# A minibinder against yeast ribosomal protein bL17m

The starting design is a 65-residue, three-helix minibinder set against the large ribosomal subunit protein bL17m of Saccharomyces cerevisiae. All structures and binding outcomes here are computed, not measured.

Target sequence: TVGIARKLSRDKAHRDALLKNLACQLFQHESIVSTHAKCKEASRVAERIITWTKRAITTSNSVAQAELKSQIQSQLFLAGDNRKLMKRLFSEIAPRYLERPGGYTRVLRLEPRANDSAPQSVLELVDSPVMSESHTVNRGNLKMWLLVKSVINDDANQLPHNPLTLQNLHKVAKFKAEAQLHGEIMLIKQVLLKEMSLPYDEALENERTQALLKEVYSSSLPKKTKKPSSYVMVPRP

Starting design: SRYDEIFNFLLRISRLLPEVVLTEDDEDQIQDALMDGYLSKKDSIKFSGMSDDEIISKYNRIMGD

Modelled complex:
């Protein structure tokens, strides 16, 4: 059965290389599209690499740190750019998640490809920054864009902000400085309002964003109990 | 996009049924069920034209209530 063993080894090596490449692309671009099965597998590889990087950042043992860096680099060794990718991983990506115990990626189902009907998915890093290092807008954090769109629609319709929107923004706020979150929301509003052919009044939207964040930080995380979603807490003397 | 429609469904449920608190697992379950319905039966995932009763009925079917 030597031929079977060689085939399985070759197939495993090909799959391992594919998954490493997908994880590297995820770290470079923050969001990628592939088949659902590949996204699920690449998610596991990417999260493991992030866990190793977090450990390397936090360990005081220089021998253990060097071993972790070597292990991480072996997963990221592709042509040409591994030094930049290592730097990005250590200085930008892994620090985002130091306070998060896991769940650094998200897989979102898409429609299947037209010709072969294979299920497609988006694999993305959670809480990706909206502004890139090159000062360009990063559309990879789909969840954040959807949340801000719901805020714009509620404000335009003079409705209280949706409880689900506030709940999800509260989760985002746990891991970001308030000033950073405010800036990201303002940037997304500017882009979305232009796309929706609505006027962008910076002073008004700044005031609205300040009020939104006050509301986000004052809301408690809901439990599975009845709670008025639009109720505003009246201060007591 | 299809993500807009799925998220709009969740937003409508949160407003129509304020006593319901959707966890991340609930959101994932609903998204998976909506996508499975679309992929298996070629159902539309456009919810903007559905009545509130139709939305609530669809939610209850997905969640087993």

Binder helix 1 lays Tyr3, Phe7 and Leu11 along a leucine-rich target surface, flanked by salt bridges from Arg2, Asp4 and Arg15. The next loop reaches target Gln167 and Pro222, while helix 2 meets target Lys143, Arg109, Glu111 and Pro112.

Residues numbered above 100 belong to the target, and the rest to the binder. Each candidate is made from and compared with the reference, the best design so far.

## Helix 2 and the ends of helix 1

Candidate 1 changes Met35 to Phe and Asp65 to Asn. Met35 only grazes target Arg109, and Asp65 has no stable partner. Following these mutations, the binder is predicted to bind more strongly, and both are kept. Phe35 rests against Arg109, plausibly because a flat ring suits arginine's flat guanidinium group. Asn65 makes no lasting contact, though its contribution cannot be separated out.

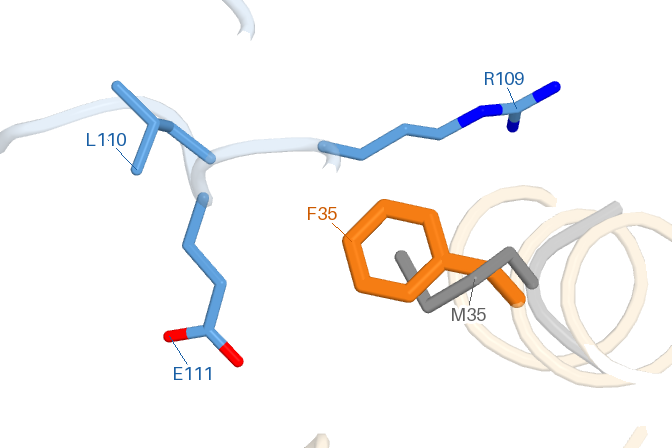
Met35 to Phe near target Arg109, Leu110 and Glu111, with the old side chain gray, the new one orange and target residues blue. Only one of the repeated predictions is pictured each time, with dashes for its possible hydrogen bonds; the description keeps to bonds found in a majority of the models.

Candidate 2 changes Arg15 to Tyr. The arginine pairs with target Asp154, hydrogen-bonds to the Pro160 backbone and lies against Asn162. According to the model, the mutation greatly decreases binding, and it is dropped. No reliable pose emerges, perhaps because a neutral ring cannot replace the charge pair.

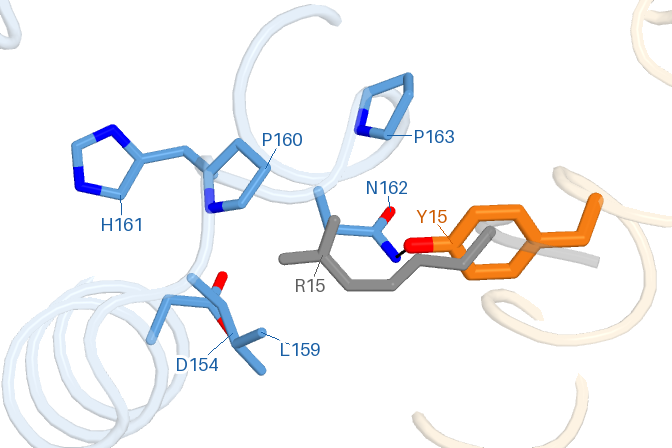
Arg15 to Tyr, with target Asp154, Pro160 and Asn162.

Candidate 3 changes Glu19 to Asp, at a loop position without a steady partner. The prediction shows essentially no change from the reference, which stays. Asp19 just brushes target Lys224, so the acid's length seems to matter little.

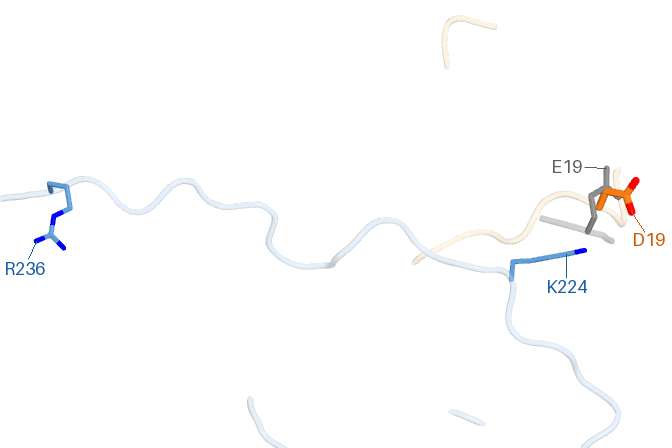
Glu19 to Asp, with target Lys224 and Arg236.

Candidate 4 combines Arg2 to Phe with Glu19 to Asp. Arg2 forms a salt bridge with target Glu111, while Glu19 is unengaged. The computed effect on binding is favorable, and both mutations carry forward. Phe2 lies across target Arg109, Leu110 and Glu111. The binder shifts, losing the Asp4 and Asp36 salt bridges, but Gln31 bonds to the Arg109 backbone and Phe35 reaches Pro112 and Pro119. Since Asp19 alone is neutral, Phe2 probably drives the gain.

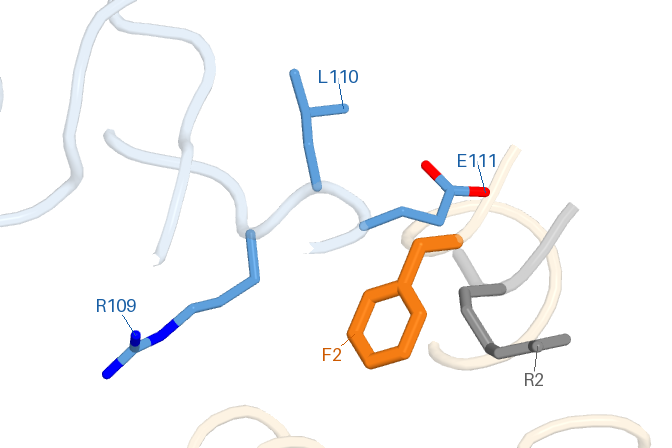
Arg2 to Phe, with target Arg109, Leu110 and Glu111.

## Along the face of helix 1

Candidate 5 changes Ser14 to Ile and Arg15 to Trp. Ser14 hydrogen-bonds to target Asn162 and the Leu164 backbone, and Arg15 holds Asp154 and Pro160. Following these mutations, predicted binding is far weaker, and the reference stands. The binder has no dependable placement. Both added bulk and lost polar bonds could be responsible.

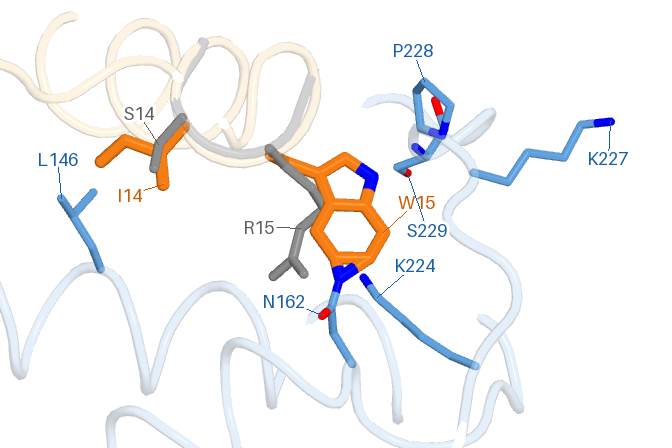
Ser14 to Ile and Arg15 to Trp, with the reference overlaid on the candidate's pose near target Leu146, Asn162, Lys224 and Lys227.

Candidate 6 changes Leu11 to Gln, Phe35 to Leu and Ile56 to Val. Leu11 sits against target Ser150, Asn162 and Leu164, Phe35 covers Arg109 and both nearby prolines, and Ile56 in helix 3 has no regular contact. In the model, the trio sharply decreases binding and is discarded. In a shifted pose, Gln11 hydrogen-bonds to Ser150, Asn162 and Thr165 but leaves Leu164, and Leu35 misses the prolines. The new bonds apparently do not repay the lost nonpolar packing.

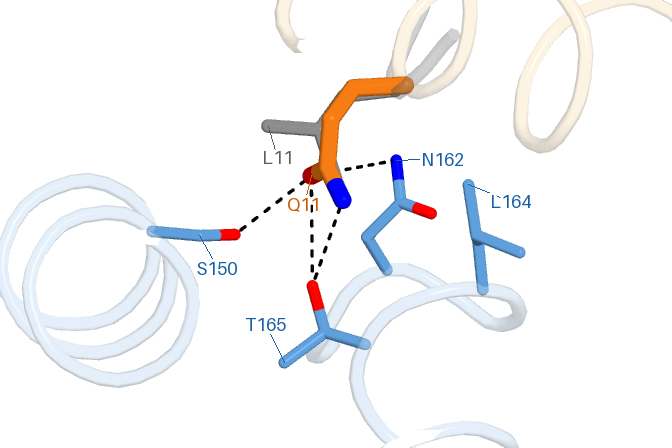
Leu11 to Gln, with target Ser150, Asn162, Leu164 and Thr165.

Candidate 7 changes Phe2 to Tyr, Asp4 to Ser and Ile6 to Glu. Phe2 spans target Arg109 to Glu111, Asp4 skims Leu146 and Lys149, and Ile6 has no stable partner. The prediction is a large regression from the reference, so none is kept. The binder moves, Tyr2 loses Glu111, and Ser4 only grazes Leu146. Glu6 pairs with Arg109, but the bonds from Glu27 to Lys143 and from Gln31 to Arg109 disappear, which may outweigh that gain.

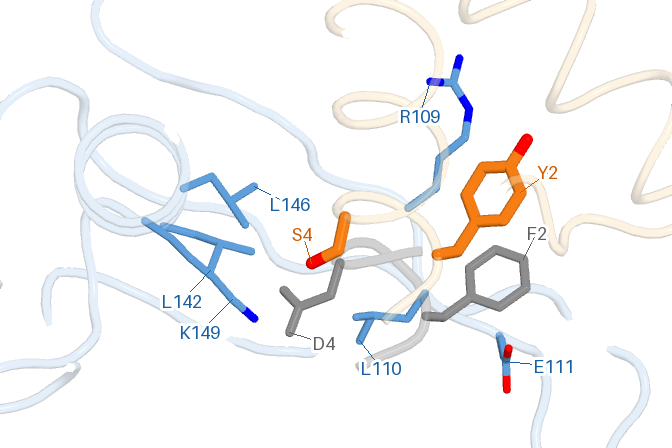
Phe2 to Tyr and Asp4 to Ser, with target Arg109, Glu111, Leu146 and Lys149.

Candidate 8 changes Tyr3 to Leu and Leu11 to Glu. Tyr3 touches target Leu108 and Leu146, and Leu11 touches Ser150, Asn162 and Leu164. The modelled effect is strongly unfavorable, and both are dropped. No trustworthy pose is found. Burying a charge at position 11 is a plausible cost, as is removing the ring at position 3.

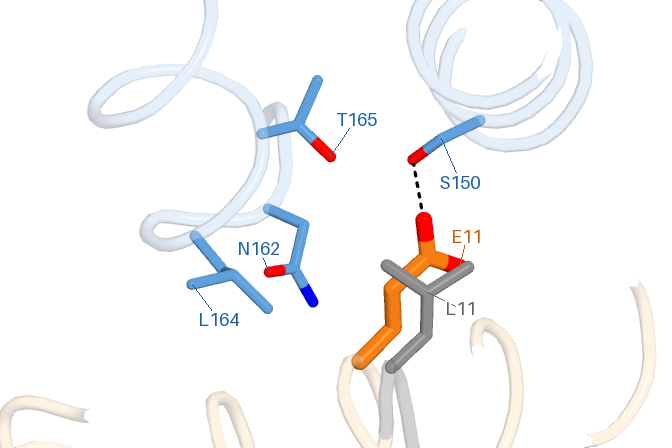
Leu11 to Glu, with target Ser150, Asn162, Leu164 and Thr165.

Candidate 9 changes Tyr3 to Phe, Ser14 to Tyr and Pro18 to Thr. Tyr3 meets target Leu108 and Leu146, Ser14 bonds to Asn162 and Leu164, and Pro18 in the loop is unengaged. With these mutations, the binder is expected to bind far more weakly, and the reference holds. Its placement is uncertain. As in candidate 5, a large residue at position 14 may crowd the interface, though neither candidate isolates this.

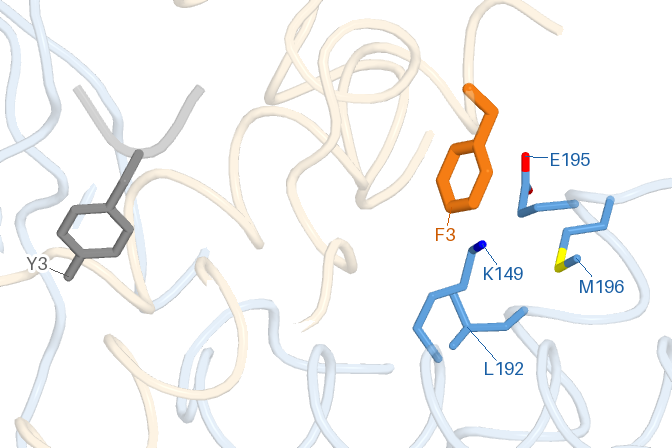
Tyr3 to Phe, with the reference overlaid on the candidate's pose near target Lys149, Leu192, Glu195 and Met196.

Candidate 10 changes Asp4 to Glu, Leu10 to Gln and Lys46 to Asp. Asp4 skims target Leu146 and Lys149, Leu10 grazes Leu164, and loop residue Lys46 has no steady partner. According to the model, binding increases, and all three enter the reference. Glu4 settles against Leu146 and forms a salt bridge with Lys149, although Ser14 loses its hydrogen bonds. Gln10 and Asp46 add no contacts, so glutamate's longer reach is a possible but unproven explanation.

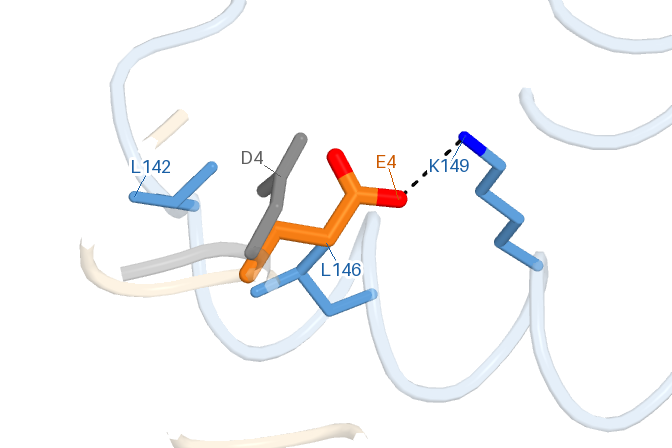
Asp4 to Glu, with target Leu142, Leu146 and Lys149.

## Helix 2 and the loop before it

Candidate 11 changes Phe35 to Leu alone, where the ring covers target Arg109, Pro112 and Pro119. The computed result is a regression from the reference, so Phe35 stays. Leu35 retains only Arg109, and Gln31 loses its bond to that residue's backbone. Leucine seems too small to span this patch.

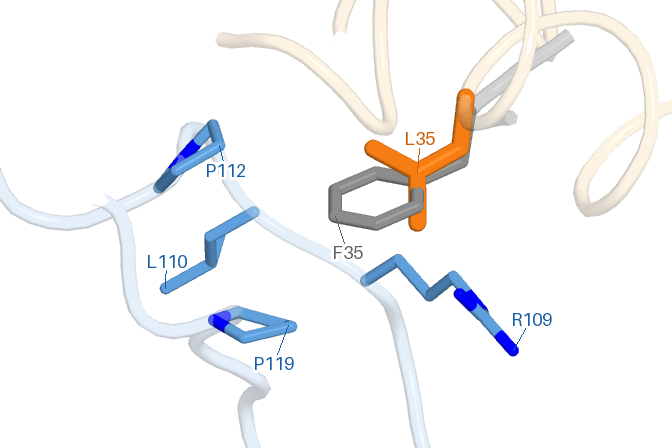
Phe35 to Leu, with target Arg109, Pro112 and Pro119.

Candidate 12 changes Phe7 to Met and Gln31 to Tyr. Phe7 lies on target Lys143, Leu146 and Leu147, while Gln31 rests on Arg109 and bonds to its backbone. The predicted effect is very unfavorable, and neither is kept. Met7 loses Lys143, and Tyr31 keeps the hydrogen bond but not the packing. Phe2, Leu11 and Phe35 also shed contacts, suggesting a looser fit overall.

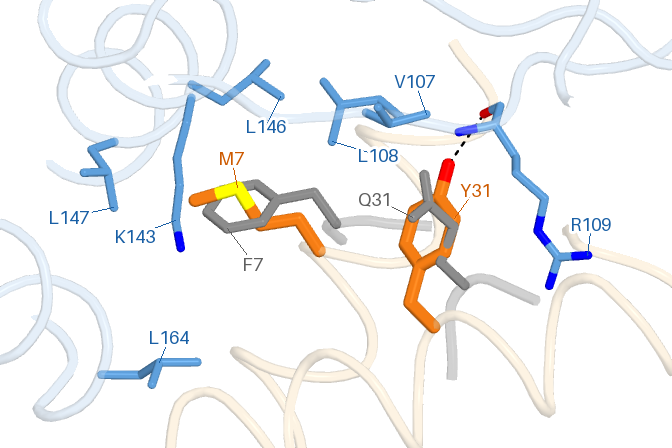
Phe7 to Met and Gln31 to Tyr, with target Arg109, Lys143, Leu146 and Leu147.

Candidate 13 changes Lys41 to Ala, at a helix 2 position with no lasting target contact. Following this mutation, the binder is predicted to bind more strongly and becomes the reference. Ala41 has no partner either, so the contacts do not explain the gain.

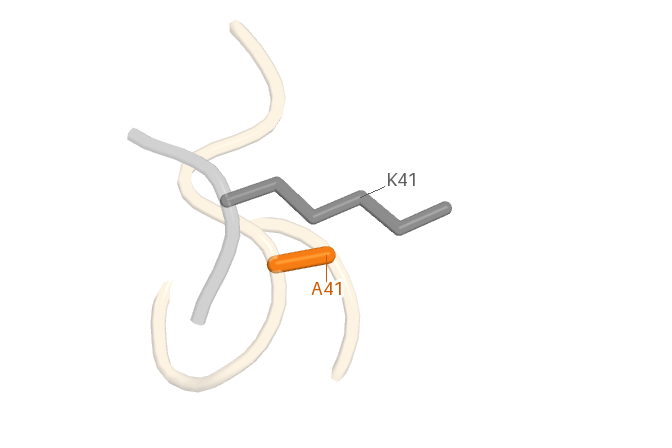
Lys41 to Ala, with no target residue near enough to draw.

Candidate 14 changes Val21 to Tyr and Gln31 to Asp. Val21 touches target Pro222 and Lys224, and Gln31 now bonds to the backbone of strand residues Val107 and Arg109. The model shows a large decrease in binding, and both are dropped. The pose shifts, with Tyr21 against Gln167, Leu221 and Pro222, while Asp31 hardly reaches Arg109. Aspartate is shorter and lacks glutamine's hydrogen-bond donor, which may loosen the hold on the strand.

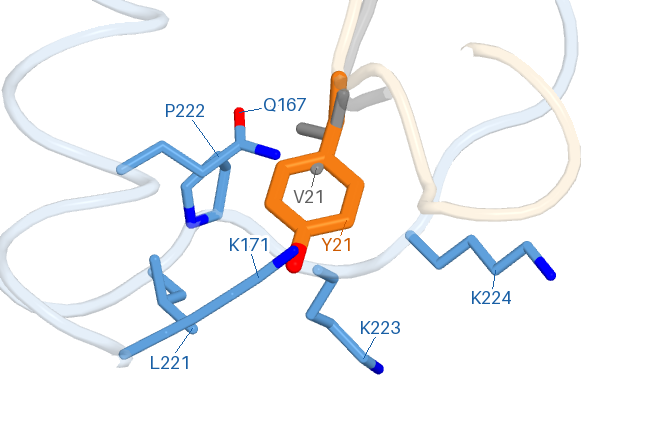
Val21 to Tyr, with target Gln167, Leu221, Pro222 and Lys224.

Candidate 15 changes Val21 to Glu, again beside target Pro222 and Lys224. The prediction is a slight step down from the reference, so valine stays. The binder shifts and Glu21 lies against Lys223 instead, without a salt bridge. A compact nonpolar side chain may fit here a little better.

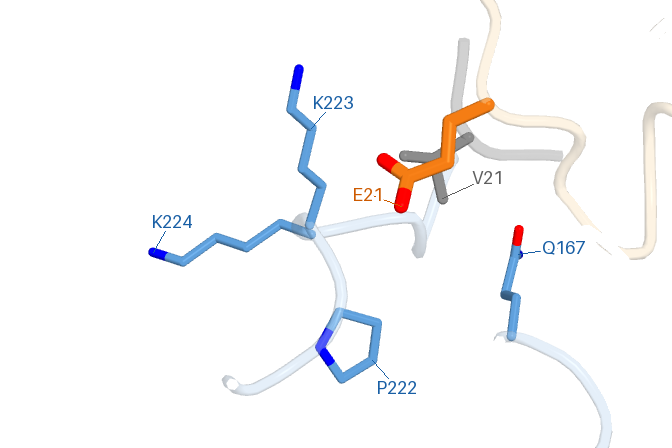
Val21 to Glu, with target Pro222, Lys223 and Lys224.

Candidate 16 changes Asp32 to Phe, Phe35 to Leu and Asn65 to Asp. In the reference, Asp32 pairs with target Arg109, Phe35 covers Arg109 and the prolines, and Asn65 touches Lys227. The computed effect is highly unfavorable, and all are discarded. No convincing pose emerges. Leu35 alone costs less, so the other mutations probably add to the loss, perhaps through the missing salt bridge.

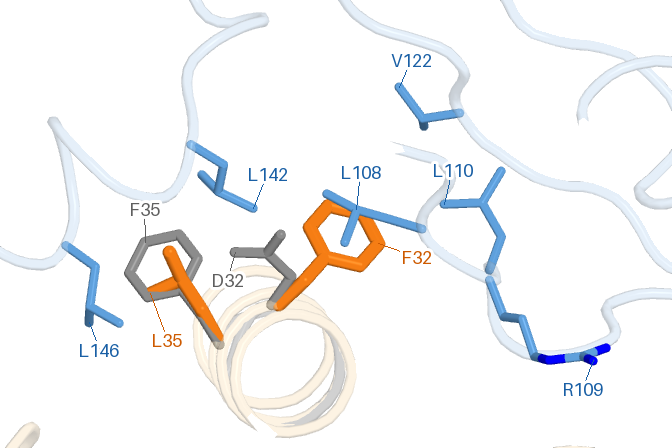
Asp32 to Phe and Phe35 to Leu, with the reference overlaid on the candidate's pose near target Leu108, Arg109 and Leu110.

Candidate 17 changes Leu22 to Met. This loop leucine rests on target Leu164, and its backbone bonds to Gln167. Following the mutation, predicted binding is slightly weaker, and leucine stays. Met22 keeps both contacts, so the small cost may arise elsewhere, as Glu24 loses a salt bridge with target Lys171.

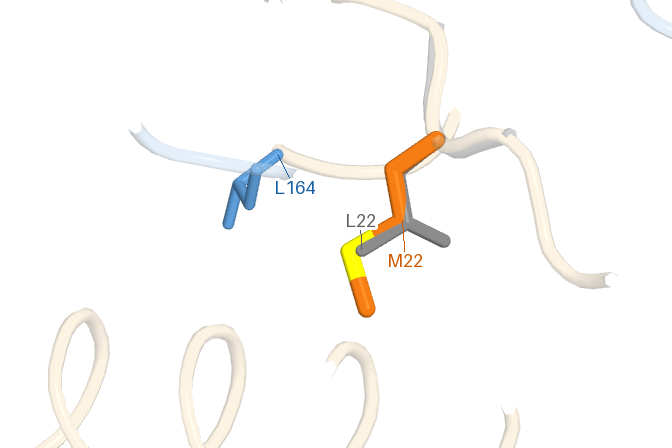
Leu22 to Met, with target Leu164.

## The whole interface

The best design is candidate 13, which is predicted to bind far better than the start and has a confidently modelled interface. Its new residues are Phe2, Glu4, Gln10, Asp19, Phe35, Ala41, Asp46 and Asn65.

Final design: SFYEEIFNFQLRISRLLPDVVLTEDDEDQIQDALFDGYLSAKDSIDFSGMSDDEIISKYNRIMGN

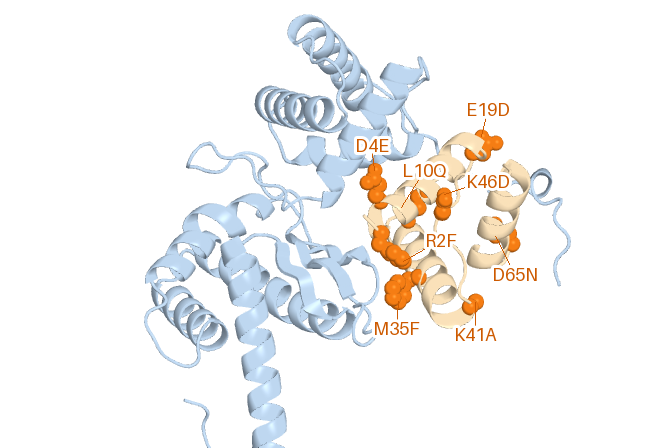
The final complex, with the target pale blue, the binder pale orange and side chains that differ from the start as orange spheres.

The predictions favor a nonpolar stripe on helix 1, with Tyr3, Phe7 and Leu11 covering target Leu108, Leu146, Leu147 and Leu164. Around it they favor phenylalanine at position 2 against target Leu110 and Glu111, an acid at 4 that reaches Lys149, a small residue at 14, and arginine at 15 for Asp154. In the loop, Val21 and Leu22 are mildly preferred over glutamate and methionine, respectively.

On helix 2, they favor an aromatic ring at 35 spanning target Arg109, Pro112 and Pro119, and glutamine at 31 bonding to the strand backbone. Acids at 24, 27 and 32 complement target Lys171, Lys143 and Arg109.

Single mutations argue most clearly against trading Arg15 for an aromatic ring or shrinking Phe35 to leucine. Polar residues at 11, bulk at 14 and replacements of Phe7, Gln31 or Asp32 also look worth avoiding, though those predictions come only from combined mutations.